Designing a minibinder against ferrous iron transport protein A from the TACK group

Target sequence: MEAVSLDSVREGARVTVLQINGDGWVRRLYQMGVLPGSKLEVVFNRGFGPLIVRVGDTEISIGRGIARKILVRVDES

Starting binder sequence: QNFEEFPDDFIIPIFNPKPEKDEDEYLVLIEEMKIFLKLIEEWYKYYKKKFEEEGIAKKELNMQYYFFKSIGEKQLEELKKKLNQ

All structures and binding outcomes described here are computed predictions, not measurements.

1. What happens when the starting binder takes three mutations, I to A at position 11, P to Y at position 17 and K to E at position 49? Predicted affinity increases. In the binder's strand, I11 touches target W25, R28, L29, M32 and I66, while the smaller A11 keeps only L29. In the following loop, P17 rests against target D57, whereas Y17 reaches M32 and T58 and hydrogen bonds to the backbone of Q31. Helical position 49 has no steady target contact. The tyrosine's reach may outweigh the lost packing, but no mutation is tested alone. This design becomes the template, the best so far and the basis for further mutations.

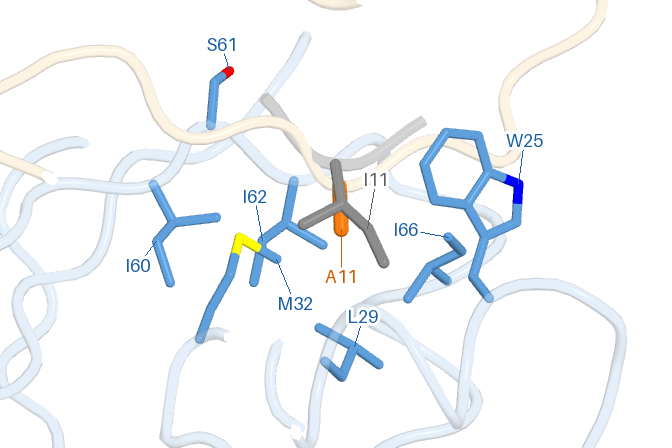
I to A at position 11, with the old side chain in gray, the new one in orange and target residues, including W25, L29, M32 and I66, in blue. In every panel, a dashed line is a polar contact in that particular model; the discussion ignores those that don't recur across predictions.

2. What does F to K at position 15, in the binder's strand, do? Predicted affinity stays about the same. Both residues lie against target E59 and form a backbone hydrogen bond with it, which needs no particular side chain. A positive charge near the glutamate brings no evident gain, and the template keeps F15.

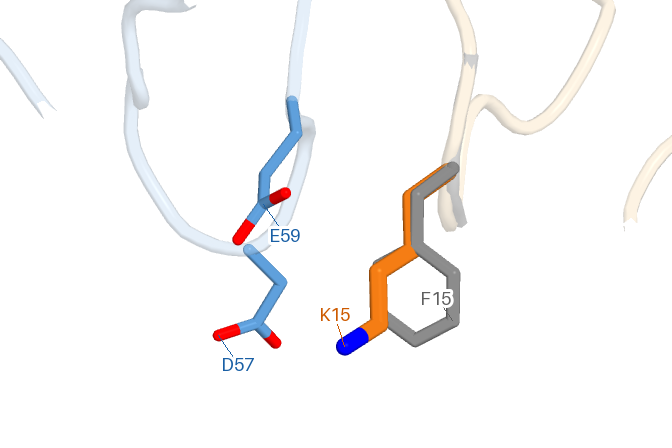
F to K at position 15, beside target D57 and E59.

3. Does a charge reversal in the binder's first helix, K to E at position 38, matter? It is predicted to be harmless, with no gain either. Neither residue has a steady contact with the target. Binder E60 loses its contact with target R46 at no apparent cost, and the template is unchanged.

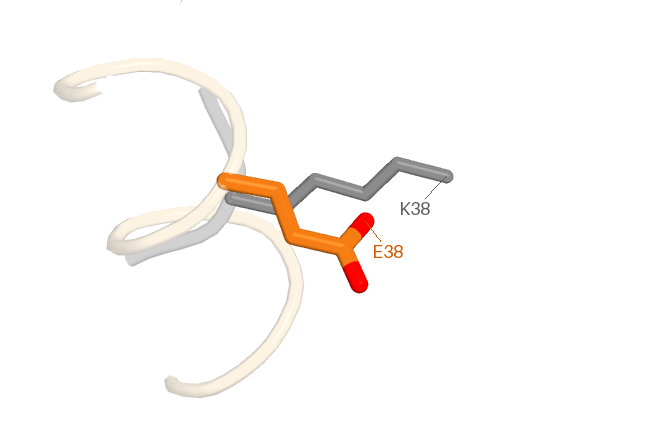
K to E at position 38, with no target residue near enough to show.

4. How does L to E at position 61, in the binder's second helix, fare? The modelled interaction gets much weaker. L61 sits against the ring of target F48, which the glutamate only grazes, and binder D9 also loses its contacts with target G65, I66 and K69. A charged group is probably a poor partner for this aromatic surface. L61 stays.

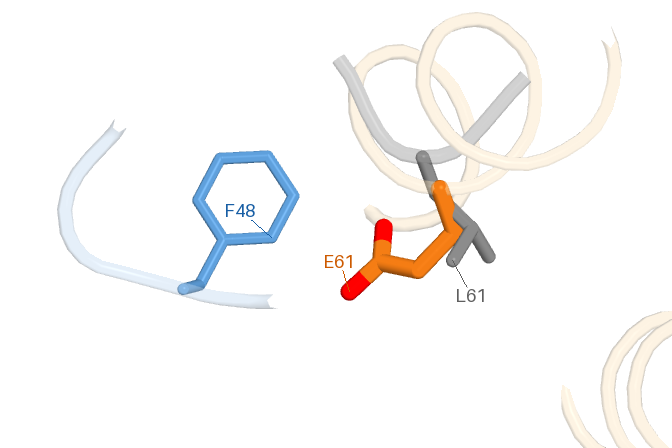
L to E at position 61, next to target F48.

5. What follows from two loop mutations, F to N at position 6 and D to T at position 22? The pair is favored by the calculation and enters the template. Neither position touches the target steadily, before or after. Elsewhere, binder D8 and Y17 gain backbone hydrogen bonds with target R64 and D57, respectively, while some contacts go, including the salt bridge from binder D9 to target K69. The loops flanking the strand may be settling differently, though the effect cannot be assigned to either mutation.

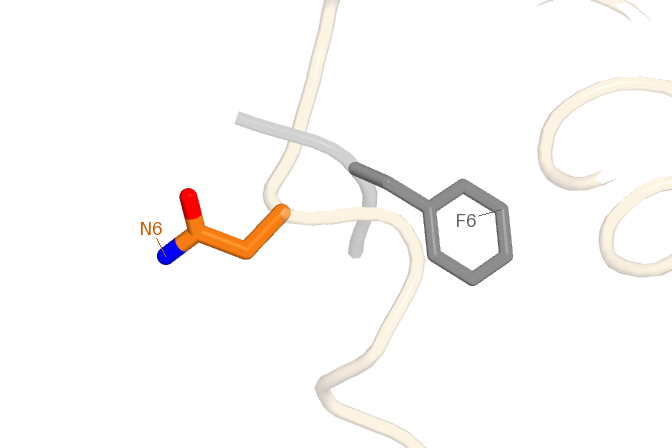
F to N at position 6, with the old binder laid onto the new pose and no target residue close enough to draw.

6. What if F to K at position 15 comes with E to N at position 42 and A to S at position 57? The result is about level with the template by the score. K15 preserves the backbone bond and packing with target E59, while position 42 in the first helix and position 57 in a loop make no lasting target contact in either form. None of the three is carried forward.

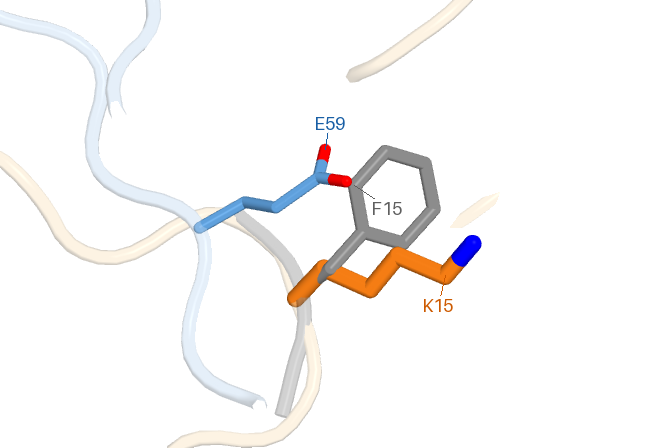
F to K at position 15, shown with target E59.

7. And if F to K at position 15 is paired with E to K at position 54? Predicted affinity decreases, so the template stands. Position 15 again keeps its contacts with target E59, and position 54, in the first helix, has no steady partner on the target with either charge. The contacts do not explain the decline, and this round cannot separate the two mutations.

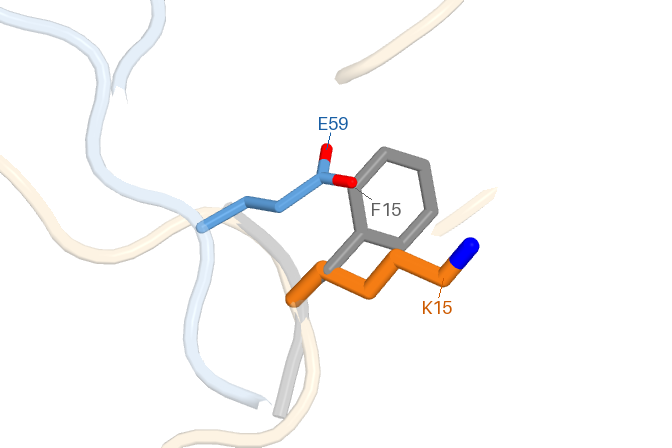
F to K at position 15, near target E59.

8. How does the binder respond to F to L at position 15, F to Y at position 36 and Y to F at position 47? The combination is strongly disfavored by the calculation and is dropped. Each position keeps its target partner: E59 for 15, S61 for 36 and F48 for 47. Removing a ring from the strand, or adding or removing a hydroxyl in the first helix, could alter the fit, but the contacts reveal no cause. Mutations that look conservative can still be costly together.

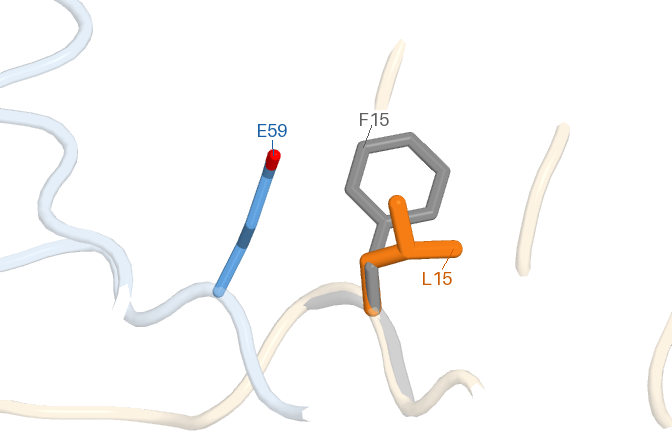
F to L at position 15, beside target E59.

9. What comes of D to S at position 8 together with I to W at position 71? The design is far inferior by the score. In the template, loop residue D8 makes backbone hydrogen bonds with target R64, G65 and I66, and I71 in the second helix just brushes target I52. The mutant cannot be placed reliably on the target, so its contacts are unknown. A bulky tryptophan might crowd the interface, or serine might change the loop's shape. Neither is kept.

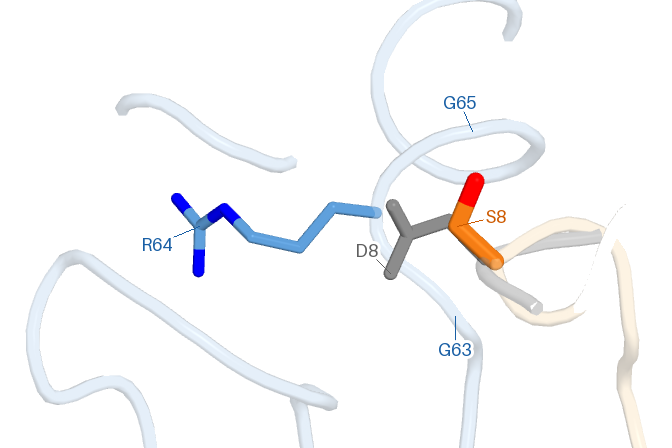
D to S at position 8, with target G63, R64 and G65.

10. What is the effect of removing a side chain, with F to G at position 10? Predicted affinity decreases sharply. F10, in the loop just before the strand, nestles against target W25, P50, S61 and G63. Glycine retains the backbone hydrogen bond with G63 but none of that packing, and it may also loosen the loop. This single mutation suggests that the backbone bond alone is not enough here, and F10 remains.

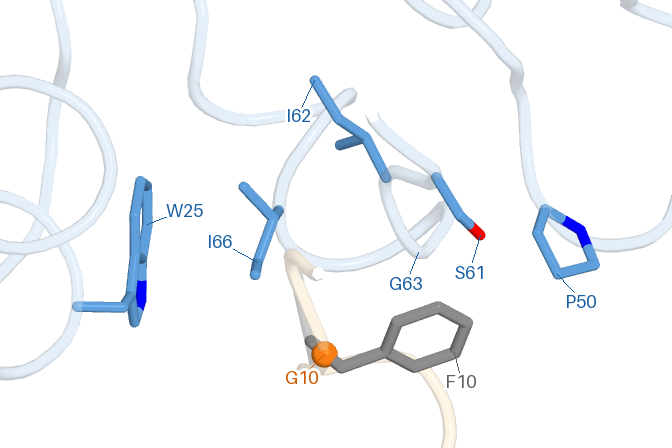
F to G at position 10, among target residues including W25, P50, S61 and G63.

11. What do D to M at position 9, F to R at position 10 and P to G at position 13 do together? They are predicted to be very harmful and are discarded. M9 lies against target G65 and K69 instead of I66, while R10 gives up the phenylalanine's contacts and only skims I66. G13 loses the proline's packing with target M32 and takes over the backbone bond to target S61 from binder I12. The strand appears to slip out of its original alignment, though no one mutation can be blamed.

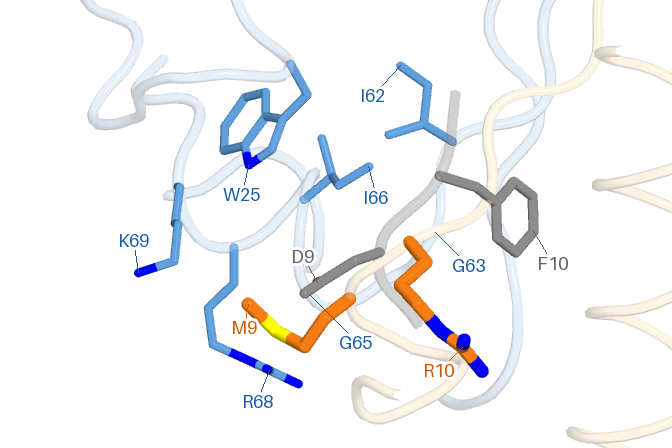
F to R at position 10 and D to M at position 9, with target residues including W25, G65, I66 and K69.

12. How does F to K at position 15 behave alone on the present template? The modelled interaction gets weaker, and F15 is retained. The backbone bond and packing with target E59 persist, so the contacts offer no explanation. The same mutation is neutral on the earlier template in round 2, and alongside other mutations in round 6, which suggests that its cost depends on the surrounding sequence.

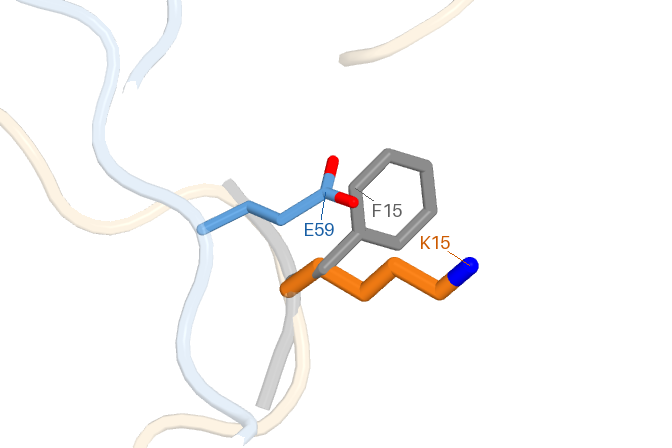
F to K at position 15, alongside target E59.

13. Where do two hydrophobic replacements, F to V at position 10 and I to M at position 14, lead? They lead to a large decrease in predicted affinity. V10 keeps the backbone bond to target G63 but loses the ring's packing. In the strand, M14 still bonds to the backbone of target E59, but lies against I60 and S61 where isoleucine meets I52, E59 and S61. The loss at position 10 resembles round 10, although methionine may add to the cost. The template is unchanged.

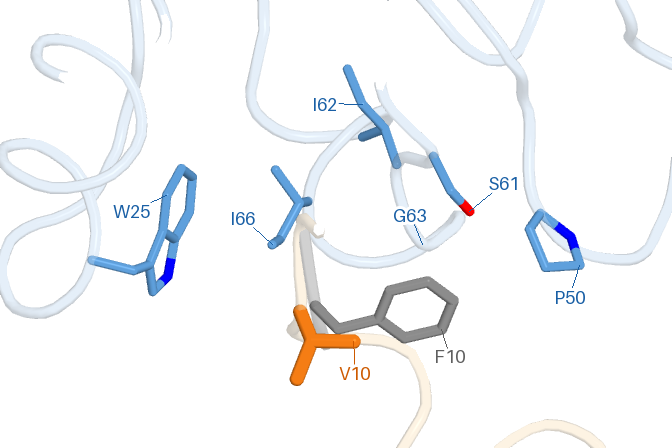
F to V at position 10, facing target W25, P50, S61 and G63.

14. Does K to L at position 48, in the binder's first helix, make a difference? The calculation shows no real preference. Neither lysine nor leucine holds a contact with the target, so the added hydrophobic surface probably has nothing on the target to bury itself against. The template keeps K48.

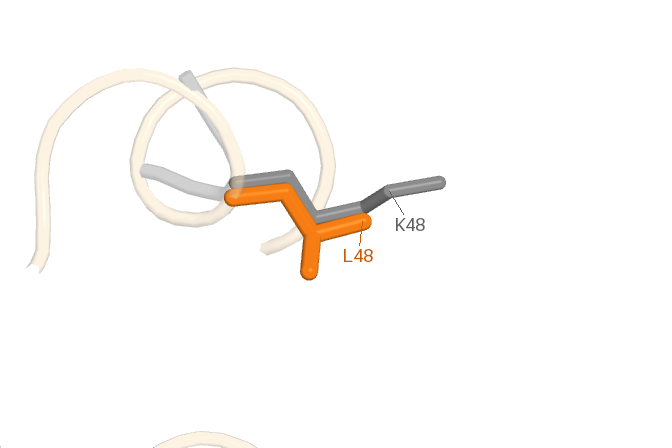
K to L at position 48, with no target residue within drawing range.

15. What results from F to L at position 10 with F to N at position 15? The modelled interaction gets far weaker, and both are set aside. Like glycine and valine, L10 keeps only the backbone bond to target G63, so hydrophobicity alone seems unable to replace the broad, flat ring. N15 loses the backbone bond with target E59 and makes only glancing contact with T58 and E59. Binder D8 also loses its bond to target R64. Either mutation may contribute.

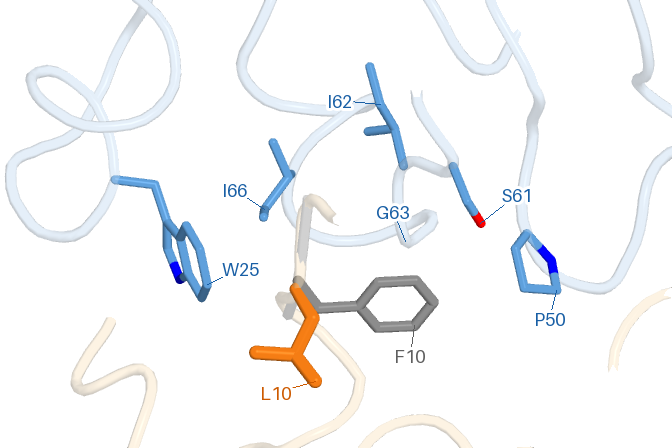
F to L at position 10, near target W25, P50, S61 and G63.

16. What does A to S at position 57 do by itself? Predicted affinity is essentially unchanged. This binder loop position has no steady target contact with or without the hydroxyl, in keeping with the neutral result of round 6. A57 stays in the template.

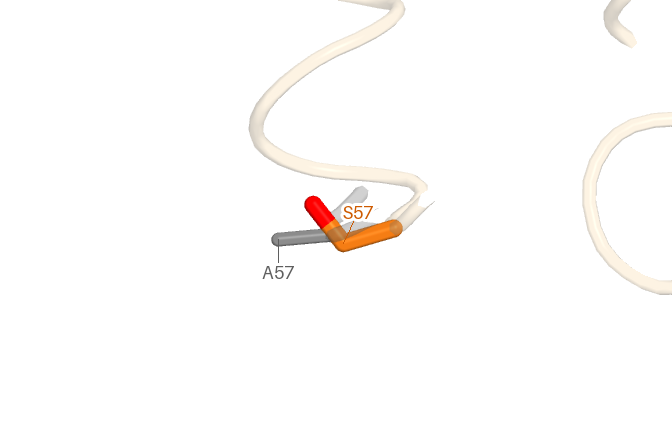
A to S at position 57, with no target residue close enough to appear.

17. How does a shorter side chain in the first helix, L to V at position 39, fare? It is predicted to be helpful and joins the template. Neither residue touches the target steadily, but binder F10 gains contact with target I62 and loses it with W25. The benefit is probably indirect, perhaps from a change in the binder's internal packing that adjusts how F10 sits.

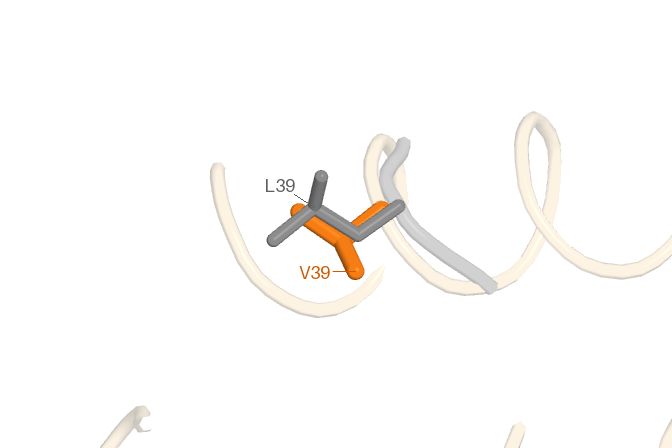
L to V at position 39, with no target residue near enough to draw.

18. What happens with F to L at position 68, in the second helix? The calculation strongly disfavors it. F68 spans target F44, P50 and I52, whereas leucine reaches only P50. The larger aromatic side chain seems necessary to cover this hydrophobic patch, and the template keeps it.

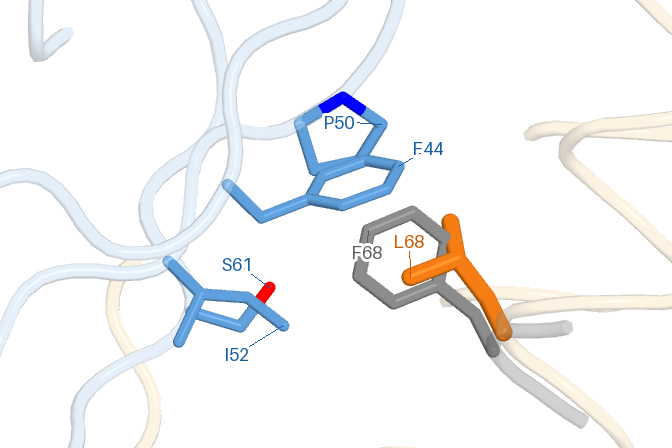
F to L at position 68, with target F44, P50, I52 and S61.

The best design overall is the template from round 17, which is far superior to the starting binder by the score and has a confidently predicted interface. It carries A11, Y17 and E49 from round 1, N6 and T22 from round 5, and V39 from round 17.

Final binder sequence: QNFEENPDDFAIPIFNYKPEKTEDEYLVLIEEMKIFLKVIEEWYKYYKEKFEEEGIAKKELNMQYYFFKSIGEKQLEELKKKLNQ

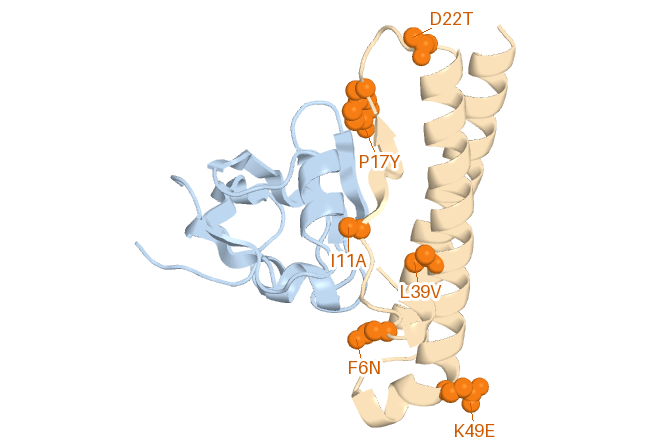
The whole final complex, with the target in pale blue, the binder in pale orange and the side chains that differ from the start as orange spheres.

Against this target, the predictions favor a binder that pairs its backbone with the target's strand and the residues on either side. Binder I12 bonds to target S61, and binder I14 and F15 to target E59. At the ends, binder D8 bonds to target R64 and G65, binder F10 to target G63, and binder Y17 to target D57. Along this stretch, the clearest side chain preference is for phenylalanine at position 10, against target P50 and S61 to G63. A small alanine is compatible with position 11, and phenylalanine is the safest choice tried at 15. Keeping D8, P13 and I14 also looks prudent, although they are only mutated in combinations.

The predictions also favor hydrophobic cover for target F44, F48, P50 and I52. Single mutations support leucine at binder position 61 and phenylalanine at 68, and the aromatic binder residues W43, Y47 and F67 share that surface. They argue against a negative charge at 61, a smaller side chain at 10 or 68, and the combinations in rounds 8, 9 and 11. Mutations away from the interface are often neutral, but V39 and the pair N6 and T22 show that residues with no steady target contact can still increase predicted affinity.